The surface we set out to cover was a patchwork of helices, strands and loops on a bacterial PDZ domain-containing protein, and the binder was a nanobody. Every effect on binding described here came from a computed interface score rather than an experiment, and the structures were computed too.

Here is the target: MTRALAVLVLLSVLTGADASQASTRWGWLGVRIRDLSEQEMNEISQKHGLREGFGALIVDVMKETPADAAGLKNGDLVVAFKNRPVVDTRALQRYVASASVGETVTLTVLRHDQGRRPVEVRIGPMPEAVAADRVAAEYGFLLREPEAQPEVGGARAPAGPPAIAVVLPKGRAEAAGLQVGDILVEINGKSVDTLEAVREALLGLSQPNPLSLVVRRDRQRLSFLLQDPQTP

And here is the starting nanobody: EVQLVESGGGLVQPGGSLTLSCAASGFTLSSAYNAWYRQAPGKKRELVAGVTQDGDTNYMDSVKGRFTISRDNAKNSVYLQMNSLRAEDTAVYYCAAVDLDFPPTWYWGQGTLVTVSS

A model of the two together, with the target as the first chain:
């Protein structure tokens, strides 16, 4: 047990999961959800009672995720998270993201023919790609994936550093002067040349802090400092 | 399965108007970033307009004041109102959406052709 350990360790980590598991800032379940239509709300209310007809509908359960392990199924309507009502998808997204990684929570679901039932789920960490894109959005920008465009003819998406696809209004990126089409080349002094490298750098931020970017715009290298999104 | 289906493209005279529609199934548009992109023959695809979960909008400079993106959450649809159309607006227009809470995937429609000519 000379563990390399001595270094990183251990911290956390002899128990598996893992030490270099960087930022587990947000909880995650591994489901795709959608809101109910008005017609669906009415049908559920008629079938299950007037107190039903709200919630987040699970449309896909990703294999080997907390949701899969807990036995959540496509078609489950999540109506409560712990003791808090889930009125729509945004409520569930907030509750799950804010939950502690490793915490076991009870979801109440409305399942076809079974009425309300409890499902216990151990909250997992948000996958790195999801978490990184969420960090970018908090700083007010979105990256574009290299294109997996119409595959007729077998063309594959080009690889490369992502260009800024969106600068969100009223965000830190807009305030600093970042523009759509800027190509990221450095983050906090480290060169980035792939989408994966950008994501790794965004996840390596120790906490919300000013984010230093260097981009290429019209063959010029430009530097930006995006202020911490938690500061007014 | 997620589907985005565009409609409303066609041939229009310069100065005319069109409304593009994008209906989504298998996915809630209000839980994501939604956008219209366009691609002219021989050109790279470019962002035209986008709308956030909170309803804030972005536009490329050349369409500001002429195009308006909107979303109808009840119909799970996003629209692009295009006014004062010009020849350079001729392109295939694509609806796109990003689900930021499931492994990050951009979903694309098949595209609808807009031709602006006399």
């Amino acid at each position: 047990m000379t563990r390399a350990l001595a270094v990183l360790v251990l911290l956390s980590v002899l128990t598996g999961a893992d030490a270099s598991q960087a930022s587990t800032r947000w909880g995650w379940l591994g489901v795709r959800i959608r809101d109910l239509s008005e017609q669906e709300m009415n049908e559920i209310s008629q079938k299950h009672g007037l107190r039903e007809g709200f919630g987040a509908l699970i449309v896909d359960v990703m294999k080997e995720t907390p949701a899969d392990a807990a036995g959540l199924k496509n078609g489950d309507l999540v109506v409560a998270f712990k003791n808090r009502p889930v009125v729509d998808t945004r409520a569930l997204q907030r509750y799950v993201a804010s939950a502690s990684v490793g915490e076991t929570v009870t979801l109440t679901v409305l399942r076809h023919d079974q009425g309300r039932r409890p499902v216990e789920v151990r909250i997992g960490p948000m996958p790195e790609a999801v978490a990184a894109d969420r960090v970018a959005a908090e700083y007010g920008f979105l990256l574009r994936e290299p294109e997996a465009q119409p595959e007729v003819g077998g063309a594959r998406a080009p690889a490369g550093p992502p260009a800024i696809a969106v600068v969100l209004p009223k965000g830190r990126a807009e305030a600093a002067g970042l523009q759509v089409g800027d190509i990221l080349v450095e983050i906090n002094g480290k060169s980035v040349d792939t989408l994966e490298a950008v994501r790794e750098a965004l996840l390596g931020l120790s906490q919300p802090n000013p984010l230093s970017l260097v981009v290429r715009r019209d063959r010029q290298r430009l530097s930006f400092l995006l202020q911490d999104p938690q500061t007014p | 399965e997620v589907q985005l289906v565009e409609s409303g493209g066609g041939l229009v005279q310069p100065g005319g108007s069109l409304t593009l529609s994008c209906a989504a199934s298998g996915f809630t548009l209000s839980s994501a970033y939604n956008a219209w992109y366009r691609q002219a023959p021989g050109k790279k695809r470019e962002l035209v307009a986008g709308v956030t979960q909170d309803g804030d909008t972005n536009y490329m400079d050349s369409v500001k004041g002429r195009f308006t993106i909107s979303r109808d959450n009840a119909k799970n649809s996003v629209y692009l109102q295009m006014n004062s159309l010009r020849a350079e607006d001729t392109a295939v227009y694509y609806c796109a959406a990003v689900d930021l809470d499931f492994p990050p995937t951009w979903y694309w429609g098949q595209g609808t052709l807009v031709t602006v000519s006399s």

Each round mutated the running best, which at first was this starting design. Its position on the target was uncertain, so its residues had no contacts we could trust.

Round one paired D54Y in the binder's CDR2 with F102I in CDR3. The design ranked lower than the start. It had lost an acid at one position and a ring at the other, but with its placement still unresolved, neither could be singled out.

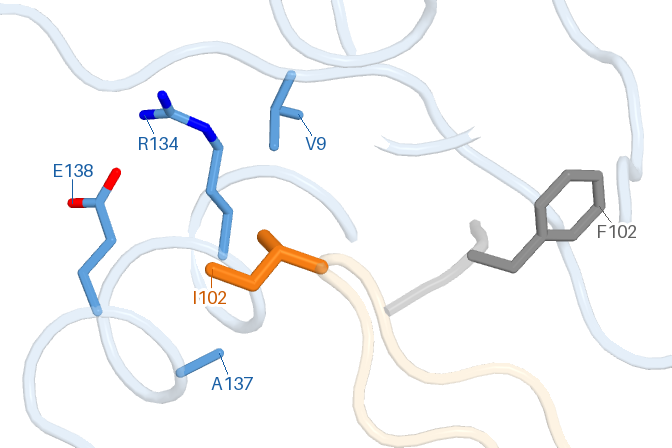
F102I near target Val9, Arg134, Ala137 and Glu138, with the old binder overlaid on the new pose, the old side chain gray, the new one orange and target residues blue. Only one of the repeated predictions is pictured each time, with dashes for its possible hydrogen bonds; the discussion ignores those that don't recur across predictions.

Round two combined Y33D in CDR1 with P103A in CDR3. This pair scored below the start, again without a reliable pose. Replacing a ring with a charge or loosening the loop could each have been responsible.

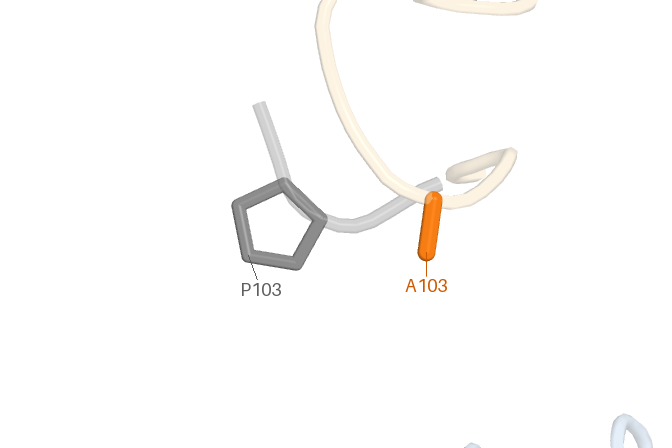
P103A, overlaid on the old binder, with no target residue close enough to draw.

In round three, F102E stood alone. The modelled interaction got weaker. There were no dependable contacts to explain it, though the position may have preferred an aromatic ring to a carboxylate.

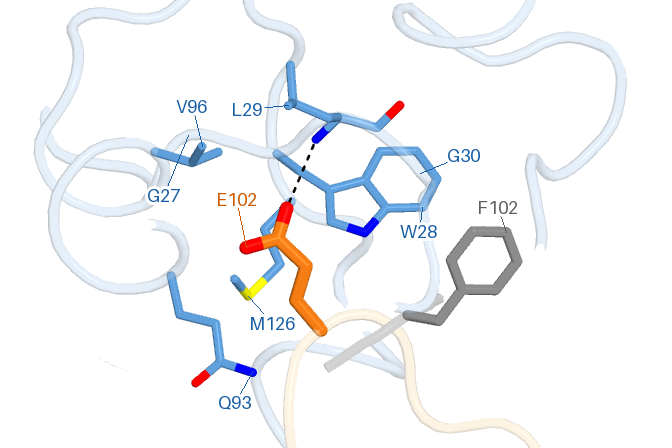
F102E in overlay, with target residues including Trp28, Gln93, Val96 and Met126.

Round four tried Y33L. It was inferior by the score, and its placement stayed unclear. Since leucine is hydrophobic too, the missing feature was perhaps tyrosine's flat ring.

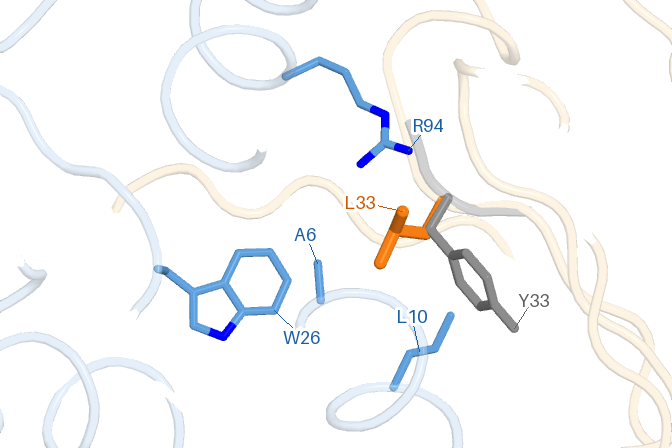
Y33L in overlay, near target Ala6, Leu10, Trp26 and Arg94.

Round five brought P103M, which ranked lower than the start. No firm pose emerged, so we could only guess that a long, flexible side chain suited this position less than a compact one.

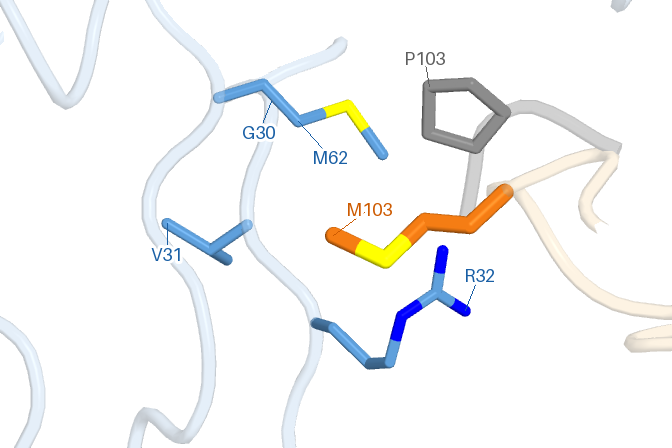
P103M in overlay, beside target Gly30, Val31, Arg32 and Met62.

Round six joined F27V in CDR1 with L100S in CDR3. Together they scored below the start. Both removed hydrophobic bulk, but without a settled pose or separate tests, the cause remained open.

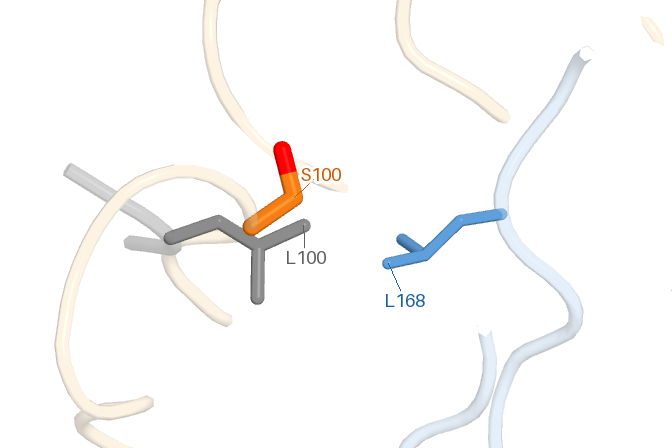
L100S in overlay, beside target Leu168.

Round seven changed neighbours in CDR3, with D101G and F102Y. The ranking was about the same, and the start was retained. In this variant, binder Gly101 made no consistent contact, while Tyr102 just grazed target Trp28 and Arg134. Keeping a ring at 102 may have helped make the pair tolerable.

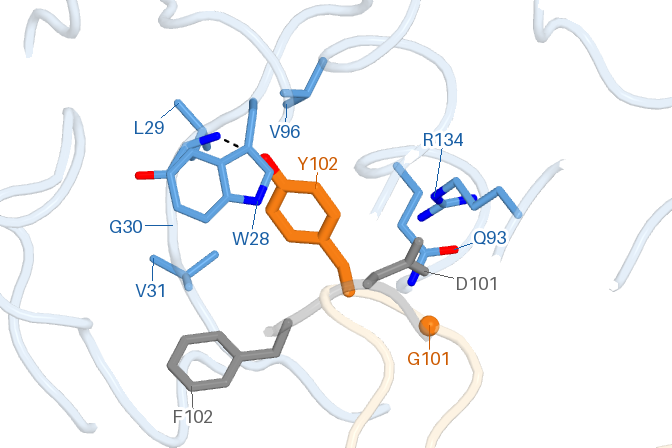
F102Y and D101G, with target residues including Trp28, Gln93 and Arg134.

Round eight tested T28K in CDR1 with T105S in CDR3. It scored roughly level with the start and was set aside. Binder Lys28 found no lasting partner, and Ser105 hydrogen-bonded to target Arg32. Serine preserved threonine's hydroxyl, which plausibly limited the disturbance.

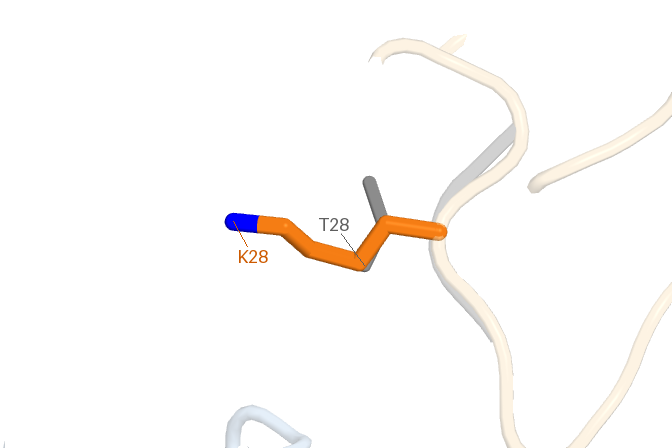
T28K in overlay, with no target residue near enough to show.

Round nine made the CDR2 mutation T52N. The modelled interaction got stronger, and this became the running best. Binder Asn52 rested against Pro169 in a target loop. Asparagine's amide reaches farther than threonine's hydroxyl, and may have helped CDR2 settle there.

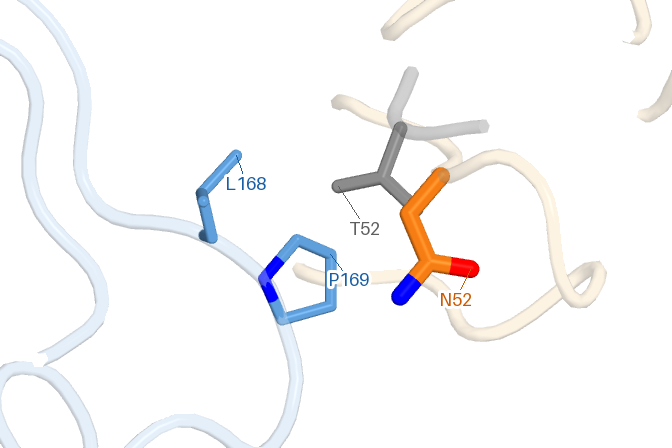
T52N beside target Leu168 and Pro169.

On that background, round ten tried T28N. Binder Thr28 had lain against target Asp35 and hydrogen-bonded to its backbone. The score hardly moved, so threonine stayed. Asn28 only brushed Asp35. Elsewhere, binder Asp54 lost a salt bridge to target Arg90, while binder Phe102 gained contact with target Gln93. Either these changes offset each other or they mattered little.

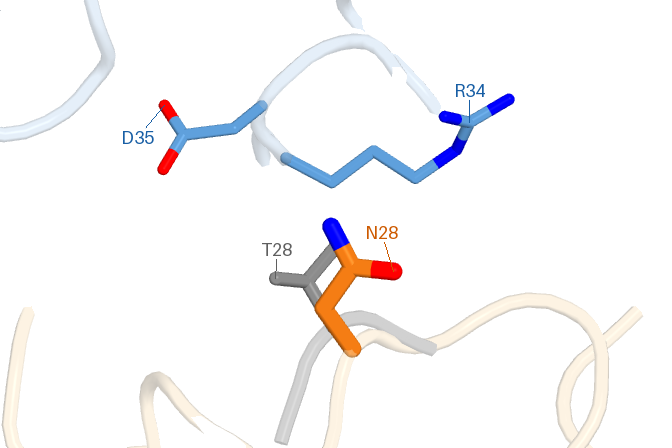
T28N beside target Arg34 and Asp35.

Round eleven introduced P104I in CDR3, where the proline had touched Asp133 on a target helix. The design ranked higher, and the mutation was carried forward. Binder Ile104 now met Leu142 on a target strand, although binder Asn58 lost its hydrogen bond to target Glu174. A branched hydrocarbon against leucine was probably a better match than proline against an acid.

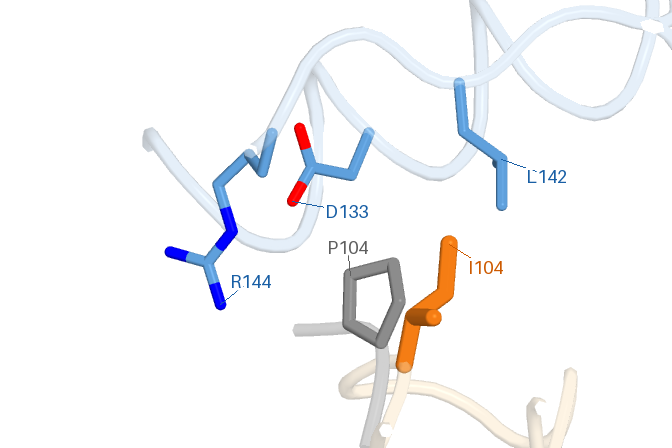
P104I among target Asp133, Leu142 and Arg144.

Round twelve combined Y33F and D54E. Binder Tyr33 had sat against target Val166, Leu168 and Pro169, while Asp54 by then had no stable contact. The pair was superior by the score, and both joined the running best. Phe33 covered the same patch, Glu54 remained without a steady partner, and the bond from binder Asn58 to target Glu174 returned. Shedding a hydroxyl while keeping the ring plausibly suited that nonpolar patch, consistent with leucine's earlier result, but neither mutation was tested alone.

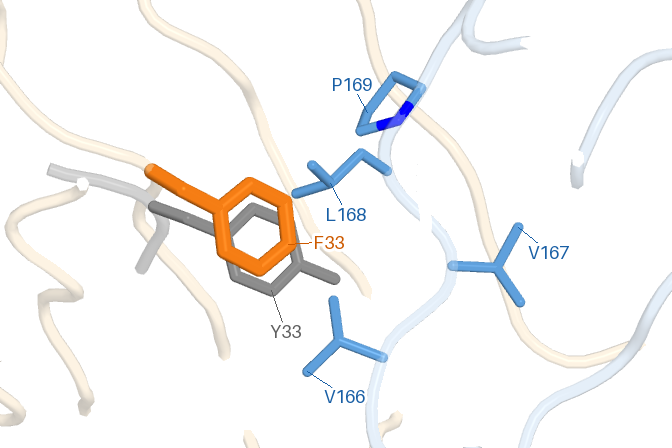
Y33F with target Val166, Val167, Leu168 and Pro169.

Round thirteen paired D101H and W106Y in CDR3. Binder Asp101 had hydrogen-bonded to target Gln93, and Trp106 had leaned on target Pro146 and Val166. This design scored above the running best and replaced it. His101 nestled against target Ile33, Thr89 and Gln93, hydrogen-bonding to Thr89 and the Ile33 backbone. Tyr106 lay against target Glu145, while binder Trp108 lost touch with target Pro146. Histidine's ability to pack and hydrogen-bond at once offered a likely explanation, though the smaller ring at 106 could also have contributed.

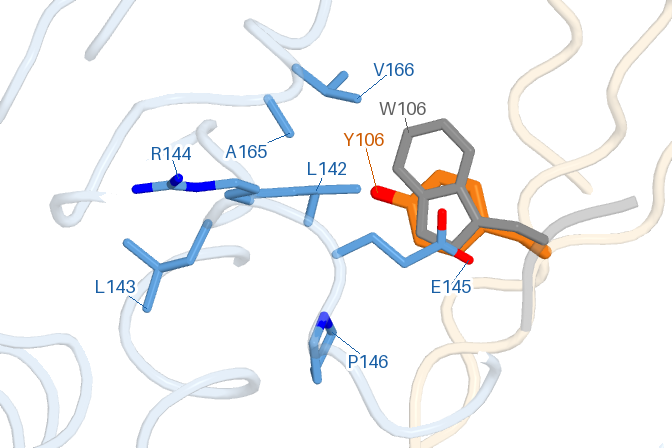
W106Y with target residues including Leu142, Glu145, Pro146 and Val166.

Round fourteen tried P103V, at a proline that had fitted against target Trp28, Met62 and Val130. The ranking was essentially unchanged, and proline was kept. Valine touched the same residues, but its neighbours shifted. Binder Phe102 traded target Arg134 for Trp28, Ile33 and Gln93, binder Leu100 left target Leu168, and binder His101 lost its bond to the Ile33 backbone. A compact nonpolar side chain seemed acceptable, whereas methionine, and alanine as part of a pair, had ranked lower on the starting background.

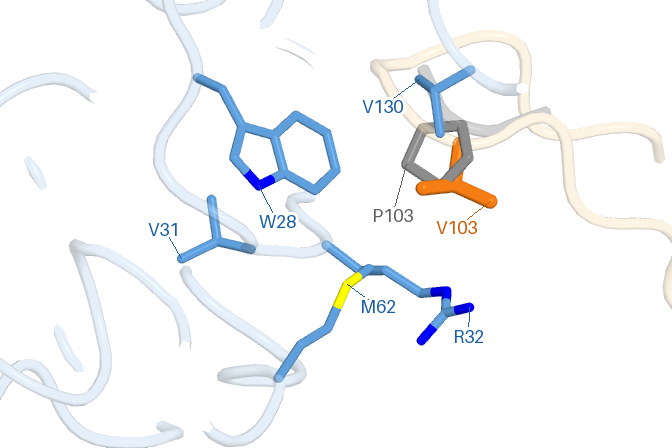
P103V among target Trp28, Val31, Arg32, Met62 and Val130.

Round fifteen made D56E in CDR2, where the aspartate had rested against target Lys170. It scored about even with the running best and was not adopted. Glu56 still met Lys170, while binder Tyr106 lost contact with target Glu145. With the charge preserved, the extra length apparently added little.

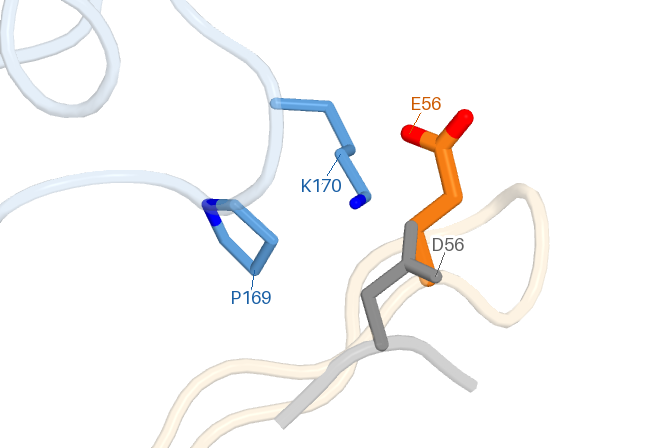
D56E beside target Pro169 and Lys170.

The overall best was therefore the design from round thirteen, carrying Y33F, T52N, D54E, D101H, P104I and W106Y. It ranked far higher than the start, and its interface was predicted with confidence.

Here is its sequence: EVQLVESGGGLVQPGGSLTLSCAASGFTLSSAFNAWYRQAPGKKRELVAGVNQEGDTNYMDSVKGRFTISRDNAKNSVYLQMNSLRAEDTAVYYCAAVDLHFPITYYWGQGTLVTVSS

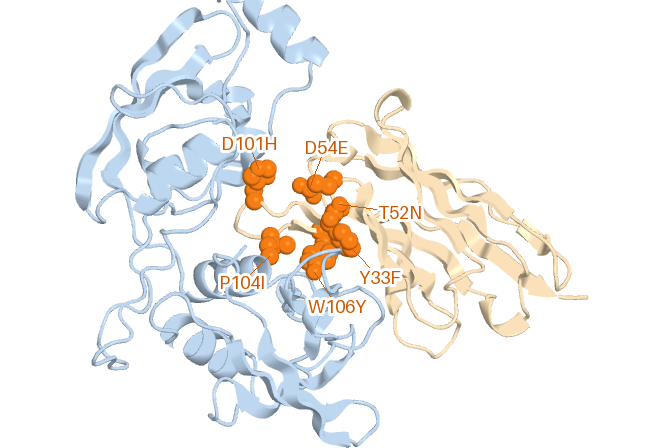
The whole final complex, with the target pale blue, the binder pale orange and side chains that differ from the start as orange spheres.

So what did this target want? Around target Val166, Leu168 and Pro169, the predictions favored an aromatic ring at binder position 33 and an amide at 52. In the final model, binder Asn52 and Asn58 hydrogen-bonded to the target backbone at Pro169 and Val167, respectively. Either acid served at binder position 56, beside target Lys170. The framework contributed untested contacts, with Arg45 forming a salt bridge to target Glu145 and Leu47 touching target Val180.

In CDR3, the predictions favored hydrophobic Leu100 and Ile104 against target Leu142, a ring at 102, and compact proline or valine at 103 against target Trp28, Met62 and Val130. A hydroxyl at 105 suited target Arg32, and His101 and Tyr106 were favored as a pair.

The choices to avoid, judged on the uncertain starting pose, were leucine at binder position 33, glutamate at 102 and methionine at 103, along with the paired mutations that stripped rings or hydrophobic bulk from these loops.